# Reading a minibinder's interface with corrinoid adenosyltransferase

The starting design is a helical, 79-residue minibinder that sits against a bacterial corrinoid adenosyltransferase, mostly on the enzyme's loops. Every structure and effect described here is predicted, and none is measured.

Target sequence: MIKGLIQVYTGGGKGKTTAALGLALRAVGRNMKVLIVQFMKKWDYGELHSVKLIPNITLETFGTKEFVYKGKAKKIDYEEAKNAFSFGIEGMQSGDYDIVIFDELNMALYYELLDLKEVVEKLKRKPDNVEVVITGRRAPEEIIEIADLVTEMKEIKHPYQKGIEARRGIEY

Starting design: MSEEEKKREYKKKIVLAFLALKLEKQGKKKLAKQVYMKIIEDDISLEEIKKAAKKKNPNYFKKVKGEEKVRHQVHYILN

Predicted starting complex, target first:
């Protein structure tokens, strides 16, 4: 039984979700089971299609197809974030998964769609043998505090500065 | 947030404002409004950011195709 930790991928640079997906790929290669819960954006990303080809990865998306705006979240935004978090926590406690990834949870917290104290309390009740990964650009200090590893993705250079648009298969 | 990071964020908002202006020109007013809302959520003056955006190279975002791609563009720039 491997001792599970809490990892946080944060910062303003690209790579947060990609790093979590890369961990999932590595883990299933060692017969581990991975749950991925995506917050806030029910948009068509390539990983939604890739997981259909990969056993032992379960991916569920929550949110709407619209943006969430700070201080202007709709009732459905709150409901979807609560459903996403509950689904991830149930998975974390279930004994069914070795790794649970809360993708964009940091941004759900930034938009105040969830109670930060409750989220932290629930994450602290992680079983010893489950790895938790939390992503999003604006990790709260309270999330950083409970993490065992925190990686900040710092943007050094970005293609939008040269007019290059998001590319299907690479950014989405 | 450091001063360097604040400047970087502001430059990203200028690019988003240019995208929104282009969407308005194409008659996609509802989608342009959504982009403007992302810009101003950080207490940025819409009037000032639009002025800065109008000075941008007109070839930026050559062709705006659809709502899903616009949302991916916004996320790509901001995250």
């Amino acid at each position: 039984m491997i001792k599970g930790l809490i990892q946080v991928y944060t910062g303003g640079g690209k790579g947060k979700t990609t790093a979590a997906l890369g961990l999932a790929l590595r883990a299933v290669g060692r017969n581990m089971k991975v749950l991925i819960v995506q917050f806030m954006k029910k948009w068509d990303y390539g990983e939604l299609h890739s997981v259909k080809l990969i056993p032992n990865i379960t991916l569920e998306t929550f949110g709407t197809k619209e943006f969430v705006y700070k201080g202007k979240a709709k009732k459905i935004d709150y409901e979807e974030a609560k459903n996403a978090f509950s689904f991830g926590i149930e998975g974390m406690q279930s004994g069914d998964y070795d790794i649970v990834i809360f993708d964009e949870l940091n941004m759900a917290l930034y938009y105040e769609l969830l109670d930060l104290k409750e989220v932290v309390e629930k994450l602290k009740r992680k079983p010893d043998n489950v790895e938790v990964v939390i992503t999003g650009r604006r990790a709260p200090e309270e999330i950083i505090e409970i993490a065992d590893l925190v990686t900040e993705m710092k943007e050094i250079k970005h293609p939008y500065q040269k007019g290059i648009e998001a590319r299907r298969g690479i950014e989405y | 947030m450091s001063e360097e990071e604040k400047k970087r964020e502001y430059k990203k908002k200028i690019v988003l404002a240019f995208l929104a202006l282009k969407l308005e020109k194409q008659g996609k007013k509802k989608l342009a409004k959504q982009v403007y809302m992302k810009i101003i959520e950080d207490d940025i003056s819409l009037e000032e950011i639009k002025k800065a955006a109008k000075k941008k190279n007109p070839n930026y975002f050559k062709k705006v195709k659809g709502e899903e791609k616009v949302r991916h563009q916004v996320h790509y720039i901001l995250n």

The binder's helix 4 lies between two target surfaces, one around W43 and F67, the other running from H158 to Y172. Helix 1 reaches target E155, helix 2 meets target Y69, and the loop before helix 4 passes target E165. Each mutant is built on the running best, initially this design.

## Helix 1, helix 4 and their neighbors

What does K12W do in helix 1, where the binder's lysine forms a salt bridge with target E155 and rests against Y160?

Prediction: The mutant is predicted to bind more weakly. Tryptophan hydrogen-bonds to target E155 and touches H158, Y160 and Q161, but the added surface may not repay the cost of fitting a bulky ring.

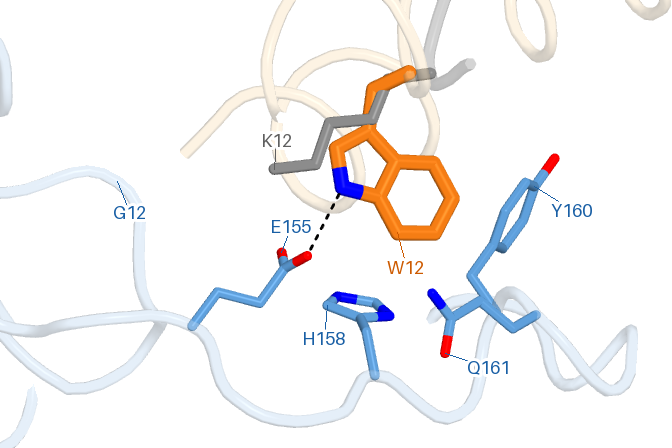
K12W beside target E155, H158, Y160 and Q161, with the old side chain gray, the new one orange and target residues blue. In every panel, a dashed line is a polar contact in that particular model; a bond that most other predictions lack is treated as absent in the text.

What about K12V with Q73R? Besides that same lysine, this replaces a helix 4 glutamine that touches target E165 and hydrogen-bonds to the A166 backbone.

Prediction: The pair underperforms in silico. The model cannot place it reliably, so contacts cannot explain the loss or assign blame.

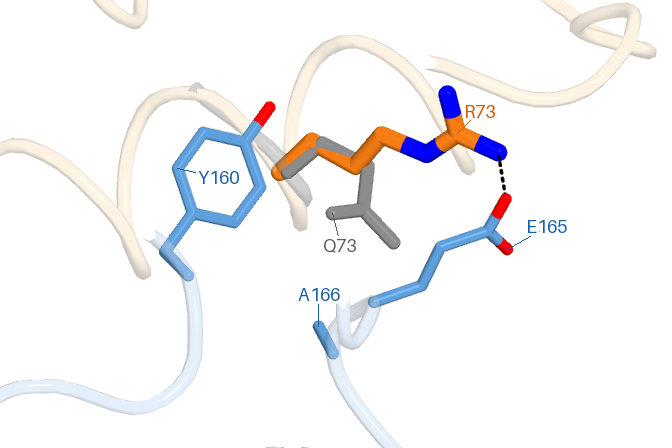
Q73R with target Y160, E165 and A166.

How do F61A and R71P fare together? The binder's loop residue F61 touches target E165, while R71 in helix 4 lies against target W43, K65 and F67.

Prediction: Predicted binding is greatly reduced, and no dependable placement emerges. Proline lacks a backbone NH and may disrupt helix 4, though losing the phenylalanine could also matter.

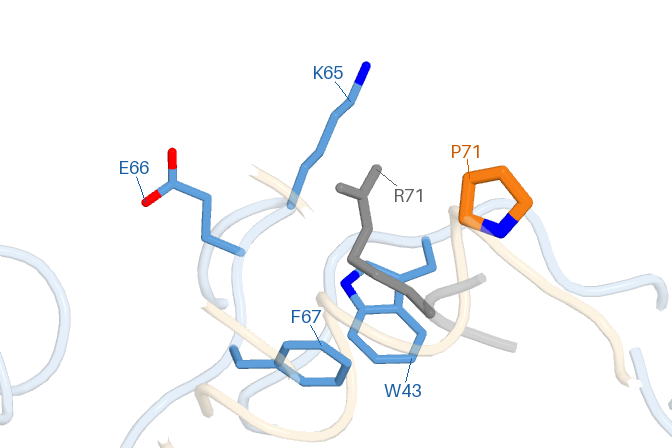
R71P, laid onto the earlier design's pose, with target W43, K65 and F67.

What happens with E68K and I77V in helix 4? Binder E68 sits near the similarly charged target D44, and binder I77 touches target Y160.

Prediction: Predicted binding is essentially unchanged, so the starting design stays. Valine still meets target Y160. Lysine reaches target W43 but approaches R168, perhaps exchanging one repulsion for another.

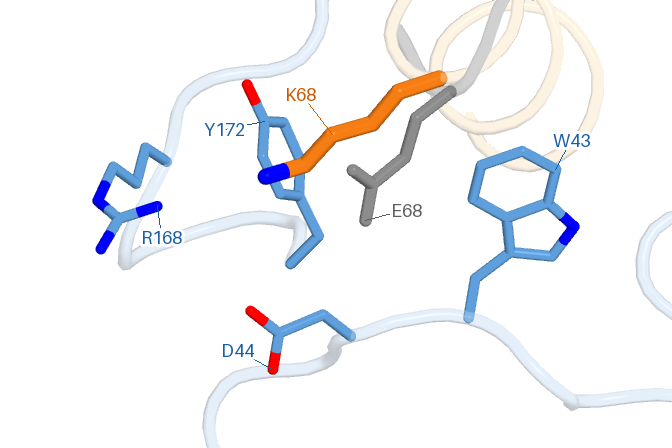
E68K among target W43, D44 and R168.

What does R71W do, replacing the arginine that lines target W43 and F67 and hydrogen-bonds to the K65 backbone?

Prediction: This mutant is predicted to bind more tightly and becomes the running best. Tryptophan nestles against target M40, W43 and F67 and hydrogen-bonds to Y45. Its broad ring probably suits this largely aromatic patch better than a flexible, charged chain.

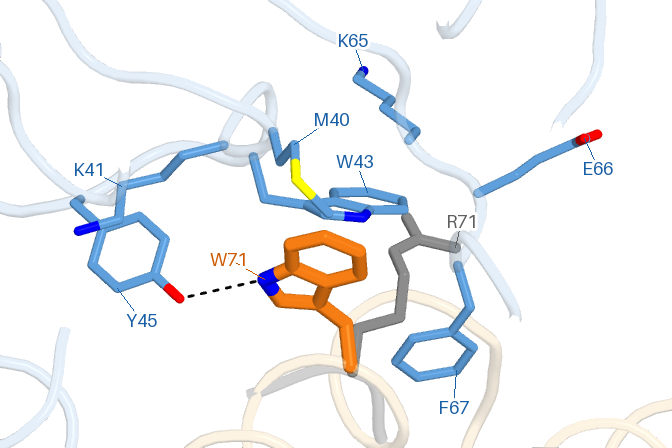
R71W with target M40, W43, Y45 and F67.

How does the binder respond to Q34Y with Y76M? Its Q34, in helix 2, meets target F67 and Y69. Its Y76, in helix 4, sits among target H158, I164, E165, A166 and E171.

Prediction: The mutant is less likely to bind, by the model. Binder Y34 touches target F67 and Y69, and methionine keeps much of the old packing, but these positions lose their hydrogen bonds to target Y69, H158 and I164. Either mutation could be responsible.

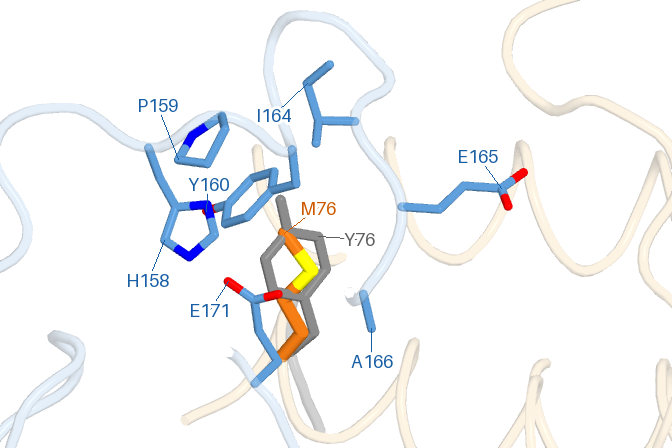
Y76M with target H158, I164, E165 and E171.

## The loop and the flanking helices

What follows from Y60S, which removes a binder loop ring resting on target Q161 and G163?

Prediction: The mutant performs about the same in silico and is not kept. Serine only grazes target G163, suggesting that the ring contributes little.

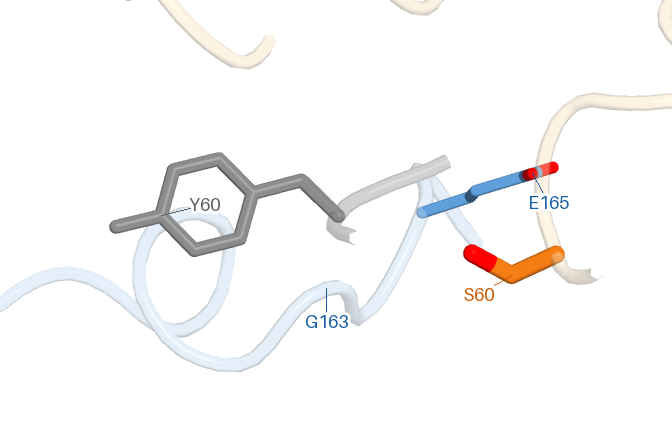
Y60S near target G163 and E165, with the old binder laid onto the new pose.

What about K38L and D42I in helix 2? The lysine lies along target F67 and Y69 and hydrogen-bonds to Y111 and the V68 backbone. The aspartate hydrogen-bonds to target Y110 and pairs with R138.

Prediction: The combination is predicted to impair binding. Leucine keeps the aromatic contacts without the hydrogen bonds, while isoleucine finds no lasting partner. Lost polar contacts at either position may explain the drop.

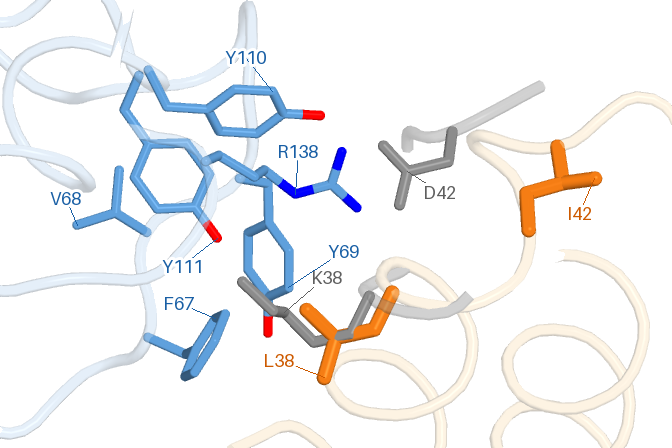
K38L and D42I with target F67, Y69, Y110 and R138.

How does Y60L fare alongside W71R? The loop tyrosine touches target Q161 and G163, and the helix 4 tryptophan covers target M40, W43 and F67.

Prediction: Predicted binding is reduced. Leucine touches target G163, and arginine regains the target K65 backbone but misses M40 and Y45. Since serine is tolerated at binder position 60, losing tryptophan is the likelier cause, although this pair does not isolate it.

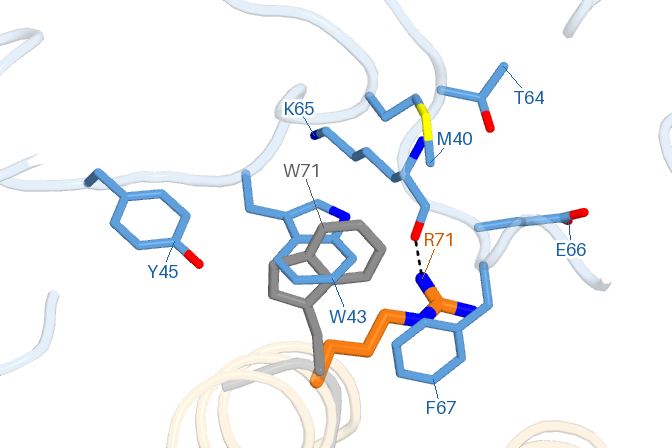
W71R with target M40, W43, Y45, K65 and F67.

What does K12N do? In the running best, this helix 1 lysine pairs with target E155 and hydrogen-bonds to the target's G12 backbone.

Prediction: The mutant is about as likely to bind, by the model, and lysine stays. Asparagine touches and hydrogen-bonds to target Y160 instead, so the salt bridge seems replaceable.

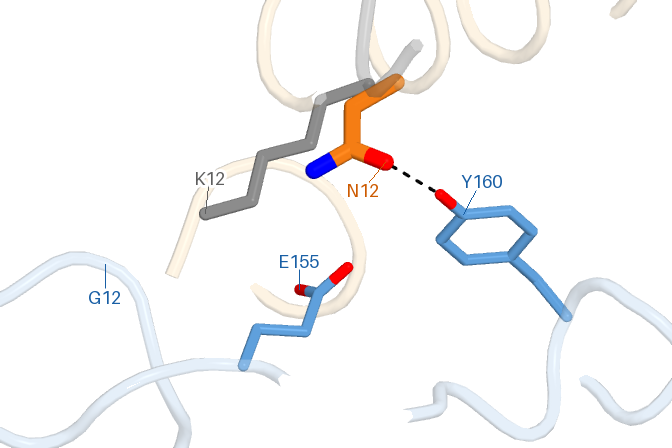
K12N with target G12, E155 and Y160.

What happens when K38E reverses the charge of the helix 2 lysine contacting target F67, V68, Y69 and Y111?

Prediction: Predicted binding is about the same, and the mutation is set aside. Glutamate retains only the contact with target F67, which suggests that the lysine's hydrogen bonds bring little net benefit.

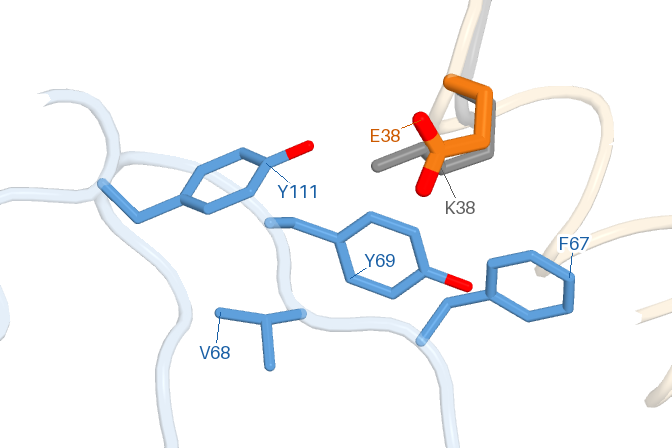
K38E with target F67, V68, Y69 and Y111.

What about K63N, at a binder loop position with no consistent target contact?

Prediction: The mutant outperforms in silico and becomes the running best. The backbone of N63 now hydrogen-bonds to target E165. Because this bond comes from the main chain, asparagine may help by favoring a suitable loop shape.

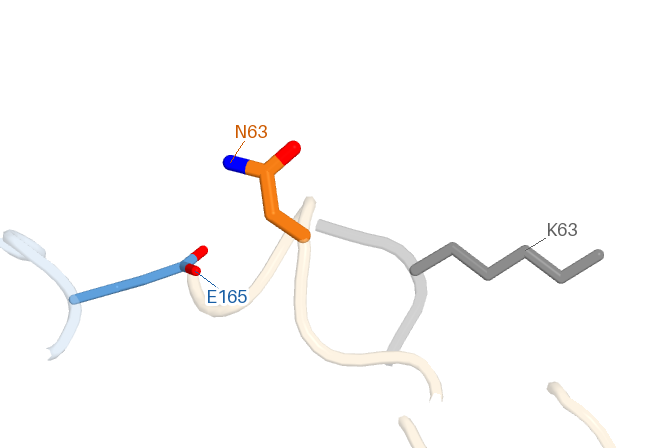
K63N beside target E165, with the old binder laid onto the new pose.

## The binder's C-terminal end

What does I77V do alone, shortening a helix 4 side chain that leans on target Y160?

Prediction: Predicted binding is effectively unchanged, and isoleucine stays. Valine reaches the same ring, so the extra carbon appears unimportant.

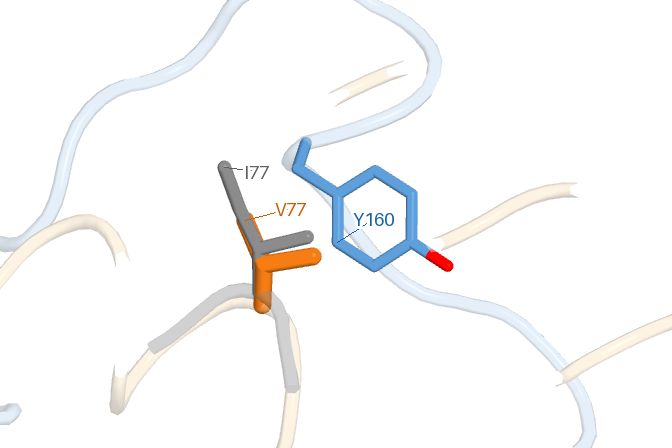
I77V beside target Y160.

How does Y76F fare? The binder's tyrosine sits against target H158, E165, A166 and E171 and hydrogen-bonds to the I164 backbone.

Prediction: It roughly matches the running best in silico and is not adopted. Phenylalanine loses the bond to target I164, but keeps the packing and the backbone bond to H158, and adds P159. The hydroxyl looks dispensable.

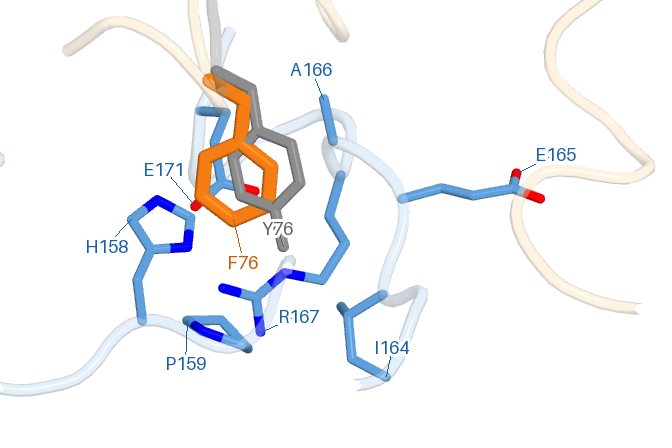
Y76F with target H158, P159, I164 and E165.

What follows from N79R, where the binder's terminal asparagine hydrogen-bonds to target R137 and, through its backbone, to K16?

Prediction: The mutant is predicted to bind about as tightly, so asparagine remains. Arginine keeps the bond to target K16 and swaps R137 for a salt bridge with E104, plausibly an even trade.

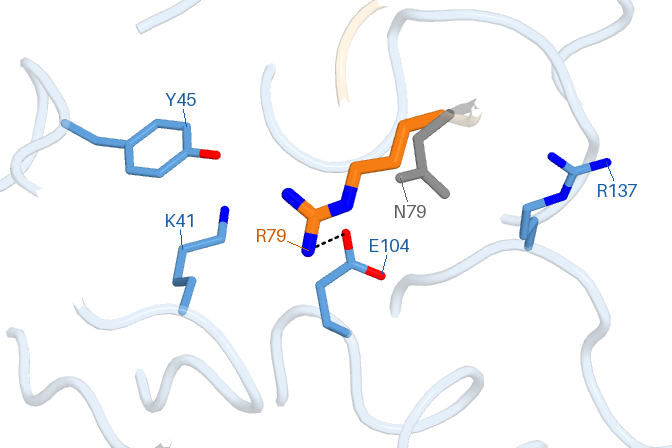
N79R with target E104 and R137.

## Around the target's aromatic residues

What happens when K12G joins K38L? Binder K12 pairs with target E155 and touches Y160, while binder K38 lines target F67 and Y69 and hydrogen-bonds to V68 and Y111.

Prediction: Predicted binding is improved, making this the running best. Glycine only brushes target Y160, leucine lies against target F67 and Y69, and binder E4 gains a salt bridge with target K154. Leucine may suit those rings, and glycine may let helix 1 settle differently, but neither is tested alone.

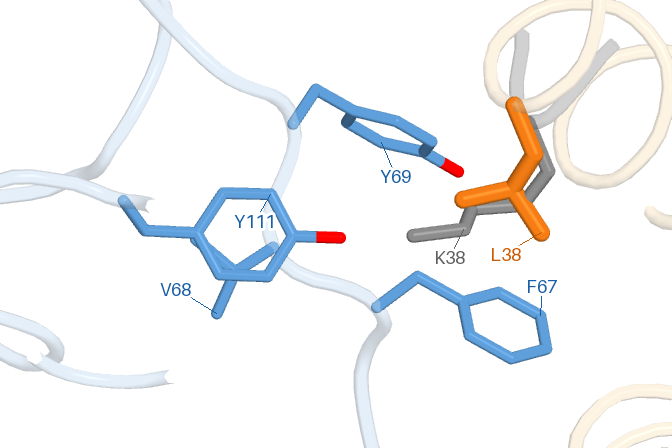
K38L with target F67, V68, Y69 and Y111.

What about K62V with H72Y? The loop lysine's backbone hydrogen-bonds to target E165. The helix 4 histidine touches target Y45 and Y172 and hydrogen-bonds to the D44 backbone.

Prediction: Predicted binding is little changed, and neither mutation is kept. Both replacements preserve those contacts, which may explain the tie, even though tyrosine also reaches target W43.

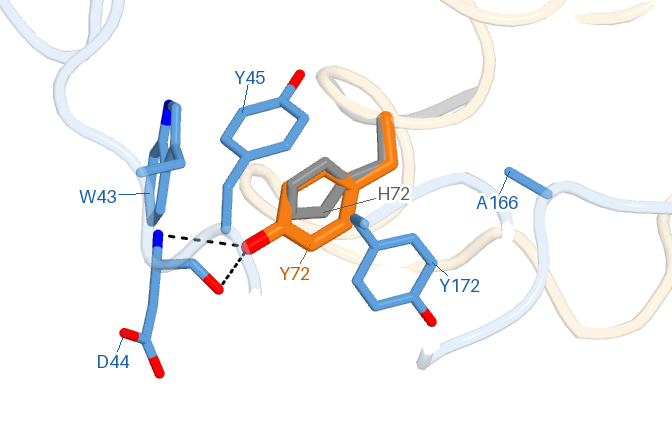
H72Y with target W43, D44, Y45 and Y172.

## The whole interface

The overall best design carries K12G, K38L, K63N and R71W, and it far outperforms the start in silico.

Final design: MSEEEKKREYKGKIVLAFLALKLEKQGKKKLAKQVYMLIIEDDISLEEIKKAAKKKNPNYFKNVKGEEKVWHQVHYILN

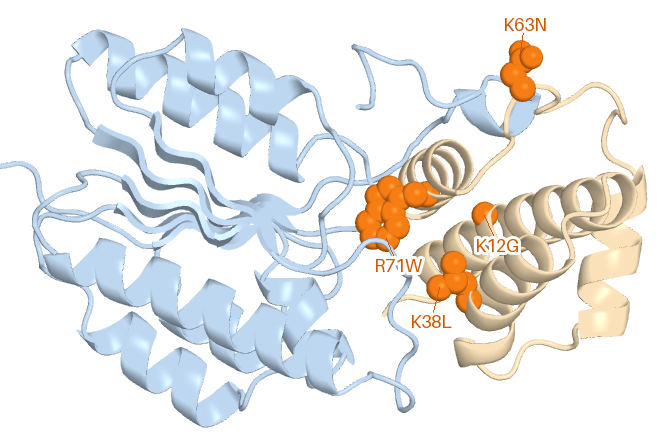
The final complex, with the target pale blue, the binder pale orange and side chains that differ from the start as orange spheres.

The predictions favor a binder anchored by helix 4. The clearest preference is tryptophan at position 71, against target M40, W43, Y45 and F67. Binder position 76 accepts tyrosine or phenylalanine against the target's H158 to E171 stretch, and position 77 takes isoleucine or valine against target Y160. At binder position 72, histidine and tyrosine both offer a ring that can hydrogen-bond.

Around this anchor, the predictions favor asparagine at binder position 63, with its backbone bonded to target E165. They also favor leucine at 38, against target F67 and Y69, combined with glycine at 12. Binder positions 60 and 79 appear more forgiving.

The models argue against tryptophan at binder position 12 and a return to arginine at 71. They also disfavor K12V with Q73R, Q34Y with Y76M, K38L with D42I and especially F61A with R71P, though these verdicts belong to the pairs. Overall, this target is predicted to want an unbroken helix 4, nonpolar side chains on the aromatic surface around its F67, and a binder loop that presents its backbone to target E165.